Substitutions in a nanobody against an HMA domain-containing protein

Target, an HMA domain-containing protein from Bacteroidota: MKHQKIKGFKQLFKGTLVMLMVFLSTTSLKAQSKVETIKIVASIYCDHCKQCGSCGSRLENAVYSLKGIKRVDVDEKAKTVNVVYNPKKVTPQQIRRAIAQVGFDADDVKADPTAYTKLDECCKKQ

Starting nanobody, numbered sequentially along the chain: QVQLQESGGGLVQPGGSLRLSCAASGTDFSKNHMGWYRQAPGKERELVASIDPDGDTYYAESVEGRFTISRDNVKNTLYLQMNSLKPEDTAMYYCRDPMTSSWGQGTQVTVSS

Here is the predicted structure of the unmutated complex.
Amino acid sequence: MKHQKIKGFKQLFKGTLVMLMVFLSTTSLKAQSKVETIKIVASIYCDHCKQCGSCGSRLENAVYSLKGIKRVDVDEKAKTVNVVYNPKKVTPQQIRRAIAQVGFDADDVKADPTAYTKLDECCKKQ
Amino acid sequence: QVQLQESGGGLVQPGGSLRLSCAASGTDFSKNHMGWYRQAPGKERELVASIDPDGDTYYAESVEGRFTISRDNVKNTLYLQMNSLKPEDTAMYYCRDPMTSSWGQGTQVTVSS
């Protein structure tokens, strides 16, 4: 967030207390938490589908269910997931595990076999 | 069935303000991650702002400091306060619940002199 180094002058240097009030106007702002971004390679297989949306949606839903997630961008064609997250609330490995639990490999974390079998056929490797 | 209905768009001059609303039904709104997206003609939809169930927010760099996302879990309503509007904010604005893959139908915001 912003460090207030301002000069809003009322042109008055009369009395220390007046200057203190002016300089203590710290500030309420639309503060955004510290965030980090990670790119995860996920086994999103979409054969002939423009309807890979169901594959990406399952993954996206799972990640958004974690605390501290700010944004998820799934690219089914590139097989990547970009996640913006608050590192004080969630870790990359927790994100990878959430993806794996709904049936996709996520980097070195392997998909849960039972969840994999429940994926739509177009979401599986041919 | 999840339904999302946006309202509050319109025509406004540069520097003006608008407040968008999104009424949600058919879901447990208080537990959902919610977001506002926008799509200008010829461009892809882009995230504008998001808010999680705990009230933590995220803003695209292009709107940080000018837009404020908020939620009312009693009214099941998502808001976007848009201040200091610029012509490049012209777009169709969509409410989204990514946890159910639901989109609203959109409300048009046009910023024109």
């Amino acid at each position: 967030m912003k460090h207030q180094k301002i000069k809003g002058f009322k042109q008055l240097f009369k009395g220390t207390l007046v200057m203190l009030m002016v300089f203590l106007s710290t500030t309420s702002l639309k503060a955004q938490s510290k965030v980090e971004t990670i790119k995860i390679v996920a086994s999103i297989y979409c054969d002939h589908c423009k309807q890979c949306g169901s594959c990406g949606s399952r993954l996206e839903n799972a990640v958004y269910s974690l605390k501290g997630i700010k944004r998820v961008d799934v690219d089914e064609k590139a097989k990547t997931v970009n996640v913006v997250y608050n590192p004080k609330k969630v870790t990359p490995q927790q994100i990878r595990r959430a993806i794996a639990q709904v049936g996709f490999d996520a980097d070195d974390v392997k998909a849960d076999p039972t969840a994999y079998t429940k994926l739509d056929e177009c979401c599986k490797k041919q | 069935q999840v339904q999302l209905q946006e309202s509050g768009g319109g025509l406004v001059q540069p520097g003006g303000s608008l407040r968008l609303s999104c009424a949600a039904s058919g879901t447990d709104f208080s537990k959902n991650h919610m977001g506002w997206y926008r799509q200008a003609p010829g461009k892809e939809r882009e995230l504008v702002a998001s808010i999680d169930p705990d009230g933590d927010t995220y803003y695209a760099e292009s709107v940080e400091g000018r837009f404020t996302i908020s939620r009312d879990n009693v009214k099941n309503t998502l808001y976007l306060q848009m201040n200091s509007l610029k012509p490049e904010d012209t777009a169709m604005y969509y409410c989204r619940d990514p946890m159910t893959s639901s989109w609203g139908q959109g409300t048009q915001v046009t910023v024109s002199s």

All structures and binding effects here were predicted computationally, and none was measured.

1. The first variant changed T to V at position 100, in the binder's CDR3, where T100 only grazed target N61. Compared with the starting design, predicted binding was much weaker. V100 made no lasting contact with the target. The swap replaced a hydroxyl with a methyl, so the hydroxyl may have helped shape the loop, but the contacts alone did not explain the drop.

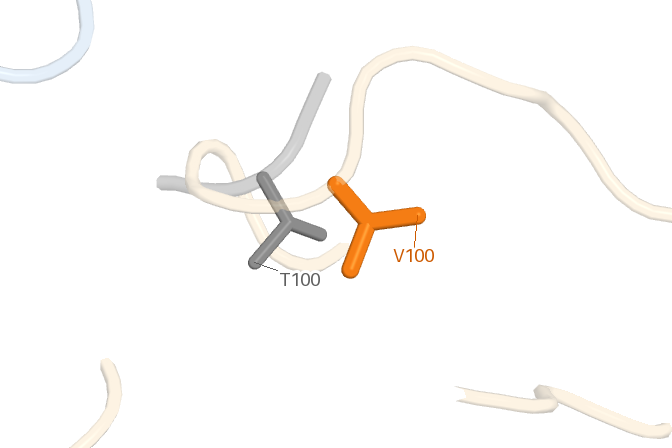
T to V at position 100, with no target residue near enough to draw; close-ups show the old side chain in gray, the new one in orange and target residues in blue. Throughout, dashed lines are the polar contacts of just the one model drawn; the text counts only contacts that most of the models share.

2. Y to I at position 58 replaced a CDR2 tyrosine that lay against target K70, R71 and V84. With this substitution, the binder was expected to bind far less tightly. No reliable binding arrangement emerged. A short, branched side chain probably could not cover V84 and the hydrocarbon stems of K70 and R71 as a flat ring did.

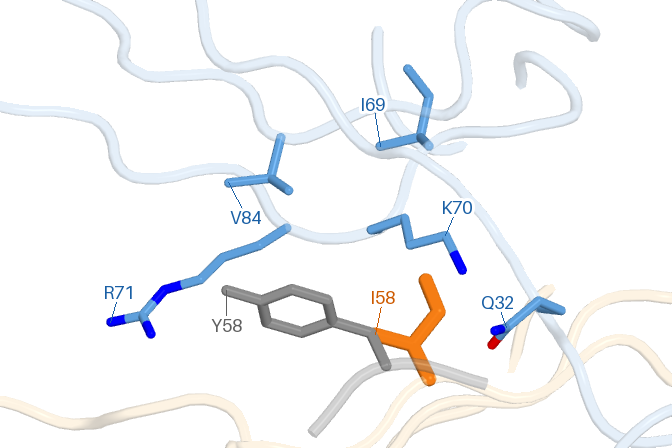
Y to I at position 58, with target Q32, I69, K70, R71 and V84.

3. Next door, Y to F at position 59 removed the hydroxyl from a residue with no consistent target contact. Against the starting design, this variant likely tied on binding. F59 also stayed out of the interface, which suggested the hydroxyl contributed little. Y59 was kept.

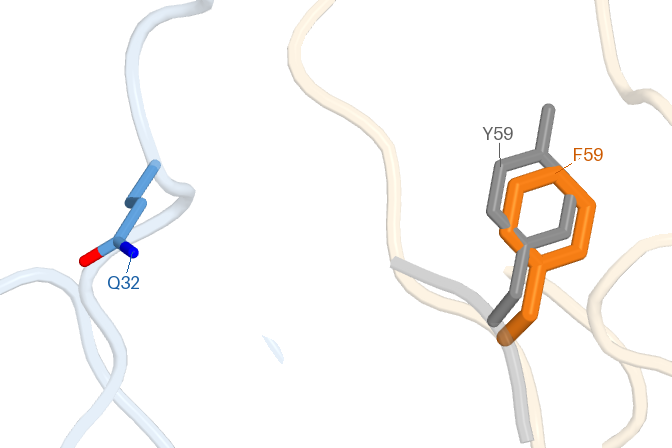
Y to F at position 59, with target Q32.

4. D to R at position 56 reversed the charge of a CDR2 residue that formed a salt bridge with target K89. The variant's predicted affinity decreased sharply, and the binder could not be placed with confidence. A long, positive side chain was probably unwelcome beside K89 and the neighboring target lysines K67 and K70.

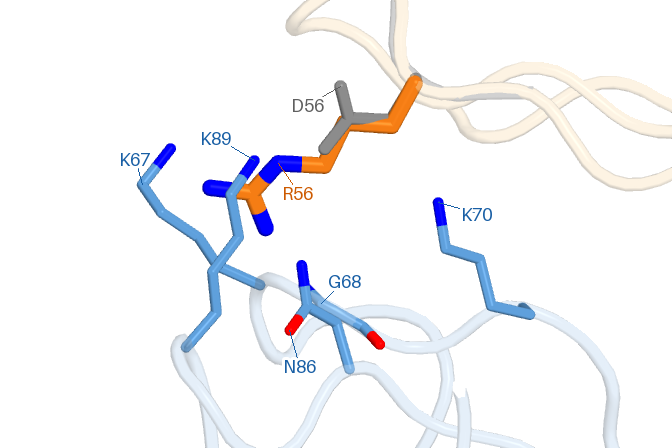
D to R at position 56, overlaid on the earlier design's pose, with target K67, G68, K70, N86 and K89.

5. S to F at position 50 enlarged a CDR2 residue that hydrogen-bonded to the backbone of target K70. In this variant, the binder's modelled hold on the target was much weaker. The prediction gave no dependable complex. Phenylalanine could not supply that hydrogen bond, and its ring was likely too bulky so close to the target's main chain.

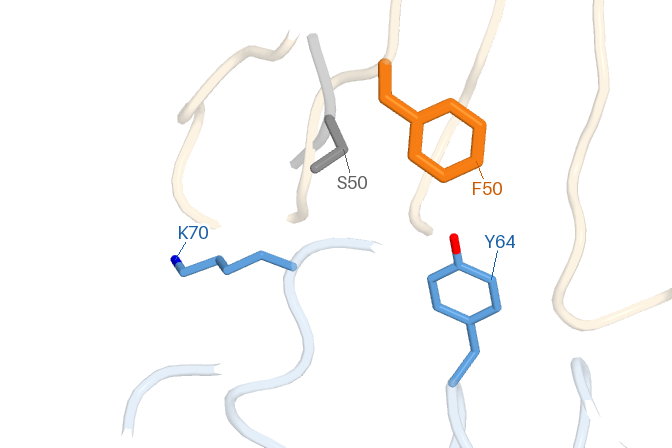
S to F at position 50, with target Y64 and K70.

6. Y to D at position 58 put a small acid in place of the ring that contacted target K70, R71 and V84. Predicted binding was far weaker than for the starting design. D58 still touched K70 and R71 and gained a salt bridge with R71, but no longer reached V84. Pairing charges apparently could not make up for losing the ring's broad surface.

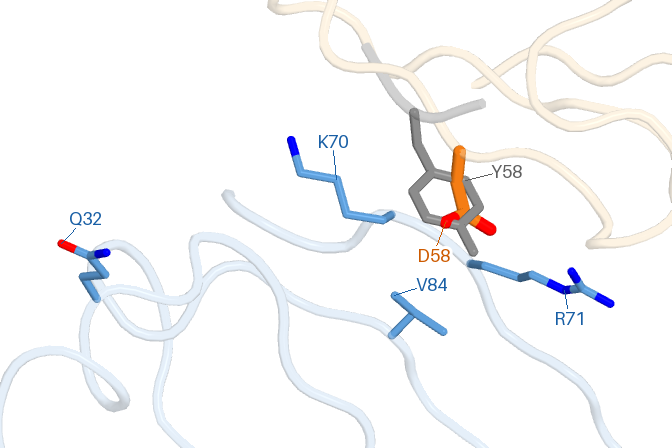
Y to D at position 58, with target Q32, K70, R71 and V84.

7. Y to D at position 59 exchanged an aromatic residue with no regular target partner for a charged one. The binder was expected to bind about as tightly as before. D59 found no partner either. With both F and D tolerated, this side chain seemed to matter little for binding, and Y59 again stayed.

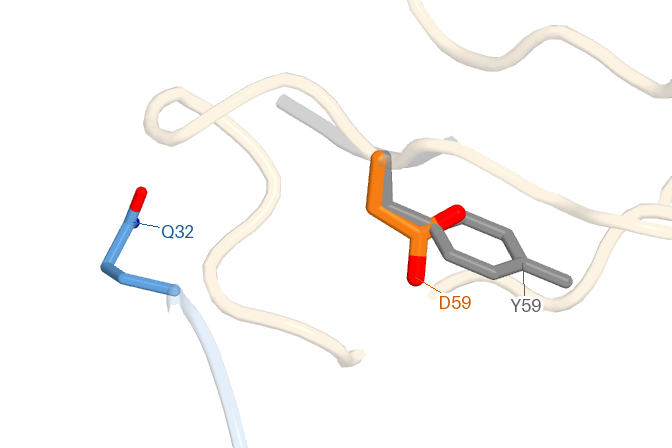
Y to D at position 59, with target Q32.

8. S to T at position 101 added a methyl to a CDR3 serine that hydrogen-bonded to target S57 and N61. Against the starting design, it likely lost on binding by a wide margin. T101 made neither bond and only brushed S57. The extra branch may have kept the hydroxyl from pointing toward the target helix.

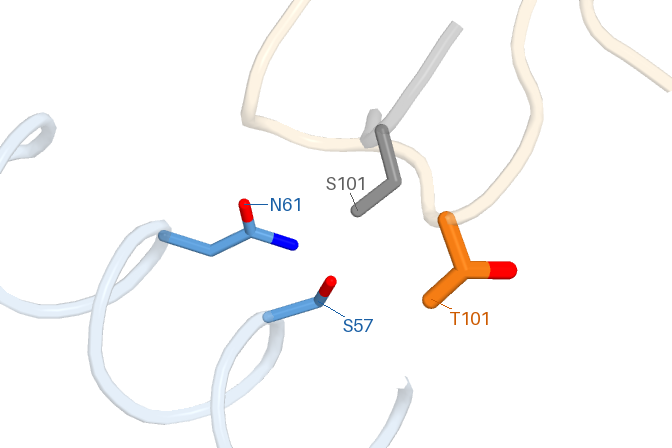
S to T at position 101, with target S57 and N61.

9. P to F at position 98 replaced a CDR3 proline resting against target Y64. The variant's predicted affinity increased, making it the best design so far, and F98 was carried forward. F98 also contacted Y64, while binder H33 lost its hydrogen bond to the backbone of target I69. The larger aromatic surface against Y64 plausibly outweighed that loss, though removing proline may also have relaxed the loop.

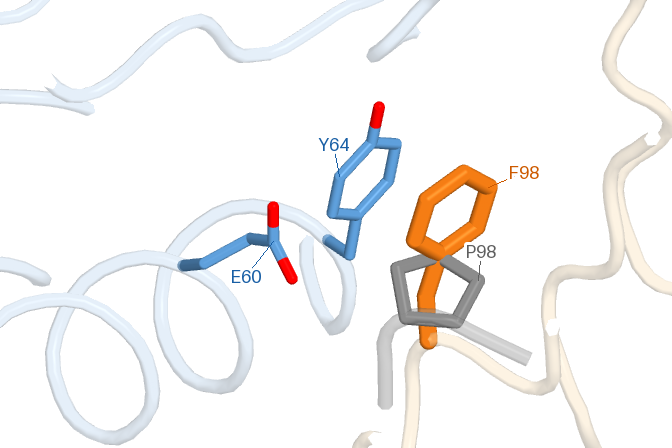
P to F at position 98, with target E60 and Y64.

10. In the F98 design, binder S101 hydrogen-bonded to target N61, and the next substitution was S to D at position 101. The binder's computed hold on the target was much weaker. D101 bonded to target S57 instead of N61. Losing the N61 bond probably hurt, and a negative charge near target E60 may have added to the cost.

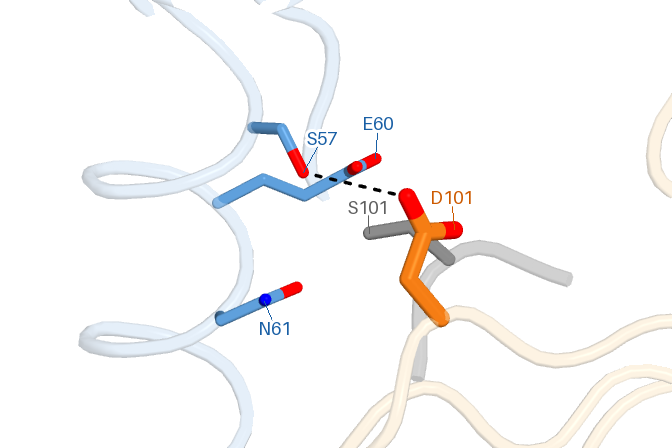
S to D at position 101, with target S57, E60 and N61.

11. S to G at position 101 removed the side chain from the same serine, the partner of target N61. Relative to the best design so far, predicted binding was far weaker. G101 hardly reached N61. Since T, D and G all gave up that hydrogen bond, the likeliest reading was that serine's small hydroxyl was particularly well placed to make it.

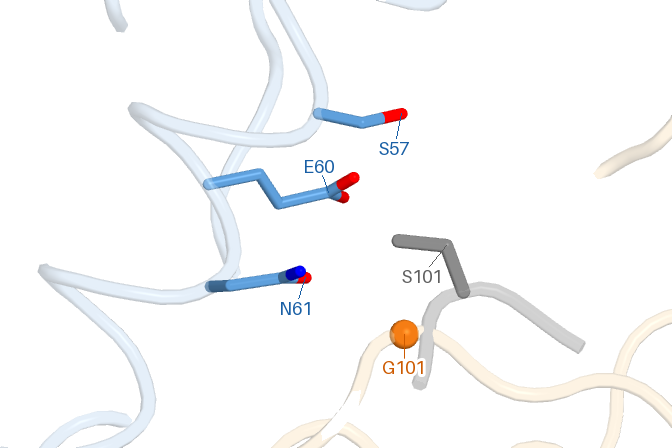
S to G at position 101, with target S57, E60 and N61.

12. H to I at position 33 changed a CDR1 residue that sat against target Y64. With it, the binder was expected to bind much less tightly. I33 still touched Y64, but contacts shifted in CDR2. Binder D52 and D54 gained salt bridges to target K89, and binder D56 gained one to K70. Meanwhile, D54 lost its bridge to target K67, and binder T57 lost its backbone hydrogen bond to K70. The branched side chain may have changed how the binder sat, and the added salt bridges did not compensate.

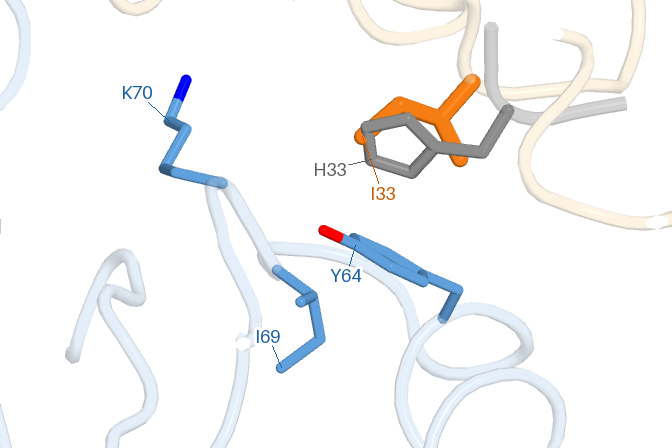
H to I at position 33, with target Y64, I69 and K70.

13. D to S at position 56 removed the charge that paired with target K89. Against the best design so far, this variant likely won on binding, so S56 was carried forward alongside F98. S56 made only glancing contact with target K70 and K89, which did not explain the gain. The salt bridge was evidently dispensable, so the earlier result with arginine more likely reflected its bulk or positive charge.

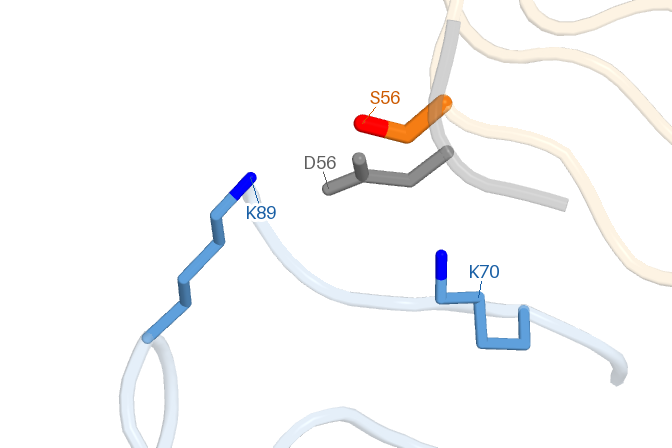
D to S at position 56, with target K70 and K89.

14. S to G at position 101 was tried again, now with S56 present and the serine at 101 still bonded to target N61. Predicted affinity decreased, though less steeply than before. G101 only skimmed N61, and binder F98 lost a contact with target E60. Besides supplying a hydrogen bond, the serine may have helped hold CDR3 against the helix.

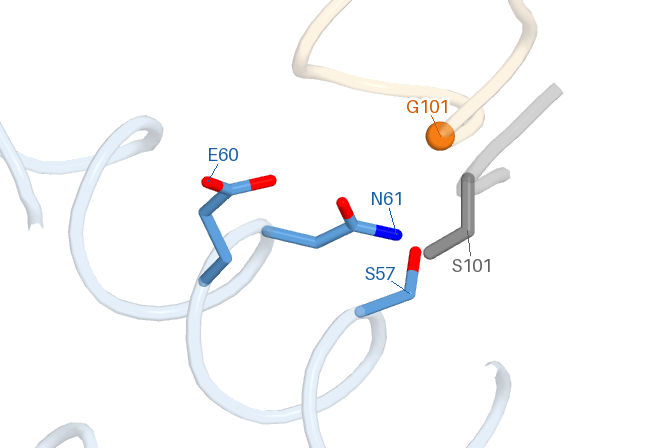
S to G at position 101, with target S57, E60 and N61.

15. M to G at position 99 stripped a CDR3 residue whose side chain lay against target Y64 and S65 and whose backbone hydrogen-bonded to N61. The binder's modelled hold was far weaker, and its placement became uncertain. Glycine probably left the helix surface uncovered, and its flexibility may also have loosened the backbone bond.

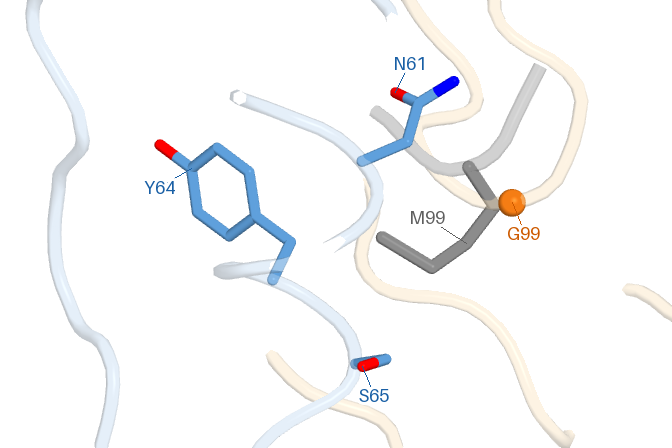
M to G at position 99, with target N61, Y64 and S65.

16. Y to R at position 58 substituted a flexible, positive side chain for the tyrosine on target K70, R71 and V84. Compared with the best design so far, predicted binding was much weaker. No trustworthy arrangement was found. Like I and D, arginine lacked the aromatic ring, and it was probably also repelled by K70 and R71.

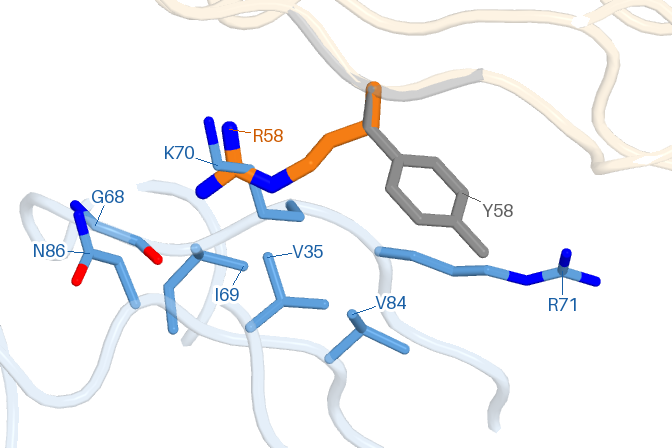
Y to R at position 58, overlaid on the earlier design's pose, with target residues including K70, R71 and V84.

17. R to D at position 96 reversed the charge of the CDR3 residue that formed a salt bridge with target E60. The binder was expected to bind far less tightly, and the prediction did not settle on a convincing complex. The substitution removed the bridge and likely set two acids against each other, so either effect could have been responsible.

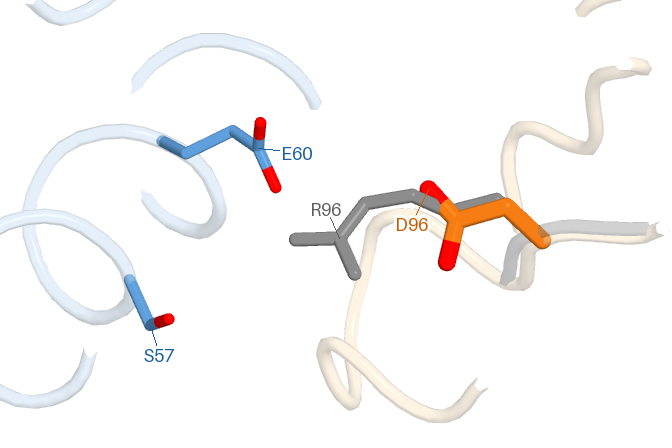
R to D at position 96, overlaid on the earlier design's pose, with target S57 and E60.

The best design overall was variant 13, which combined P to F at position 98 with D to S at position 56. Its interface was modelled with confidence, and it was predicted to bind far better than the starting nanobody.

Final sequence: QVQLQESGGGLVQPGGSLRLSCAASGTDFSKNHMGWYRQAPGKERELVASIDPDGSTYYAESVEGRFTISRDNVKNTLYLQMNSLKPEDTAMYYCRDFMTSSWGQGTQVTVSS

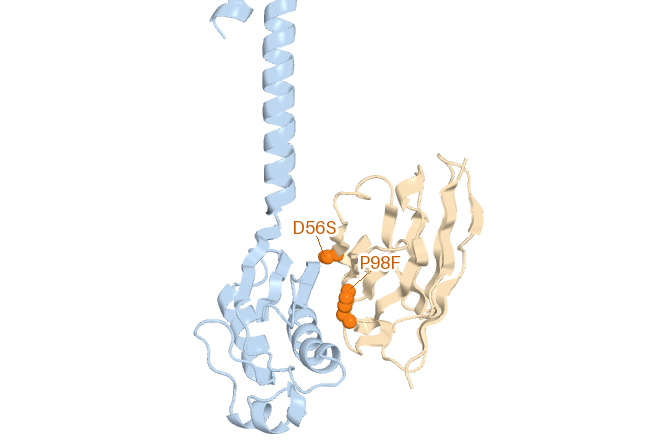
The final complex, with the target in pale blue, the binder in pale orange and the side chains that differ from the start as orange spheres.

The predictions favored a binder that gripped two parts of this target. On the helix, they favored aromatic F98 against target E60 and Y64, a substantial nonpolar side chain like M99 over Y64 and S65, and positive R96 opposite E60. Small S101 supplied a hydroxyl for target N61. Histidine was preferred to isoleucine at binder position 33, beside Y64, and threonine to valine at 100.

On the strands, they favored the ring of binder Y58 across target K70, R71 and V84, with small, polar S50 bonding to the K70 backbone. Binder T57 and L47 also contacted K70 and R71, respectively, but were never varied. Position 56 did best with small, neutral serine, and 59 tolerated both substitutions tried.

The predictions argued against arginine at binder positions 56 and 58, acids at 96 and 101, bulk at 50, and glycine at 99 or 101. They also argued against trading close packing or well-placed hydrogen bonds for extra salt bridges.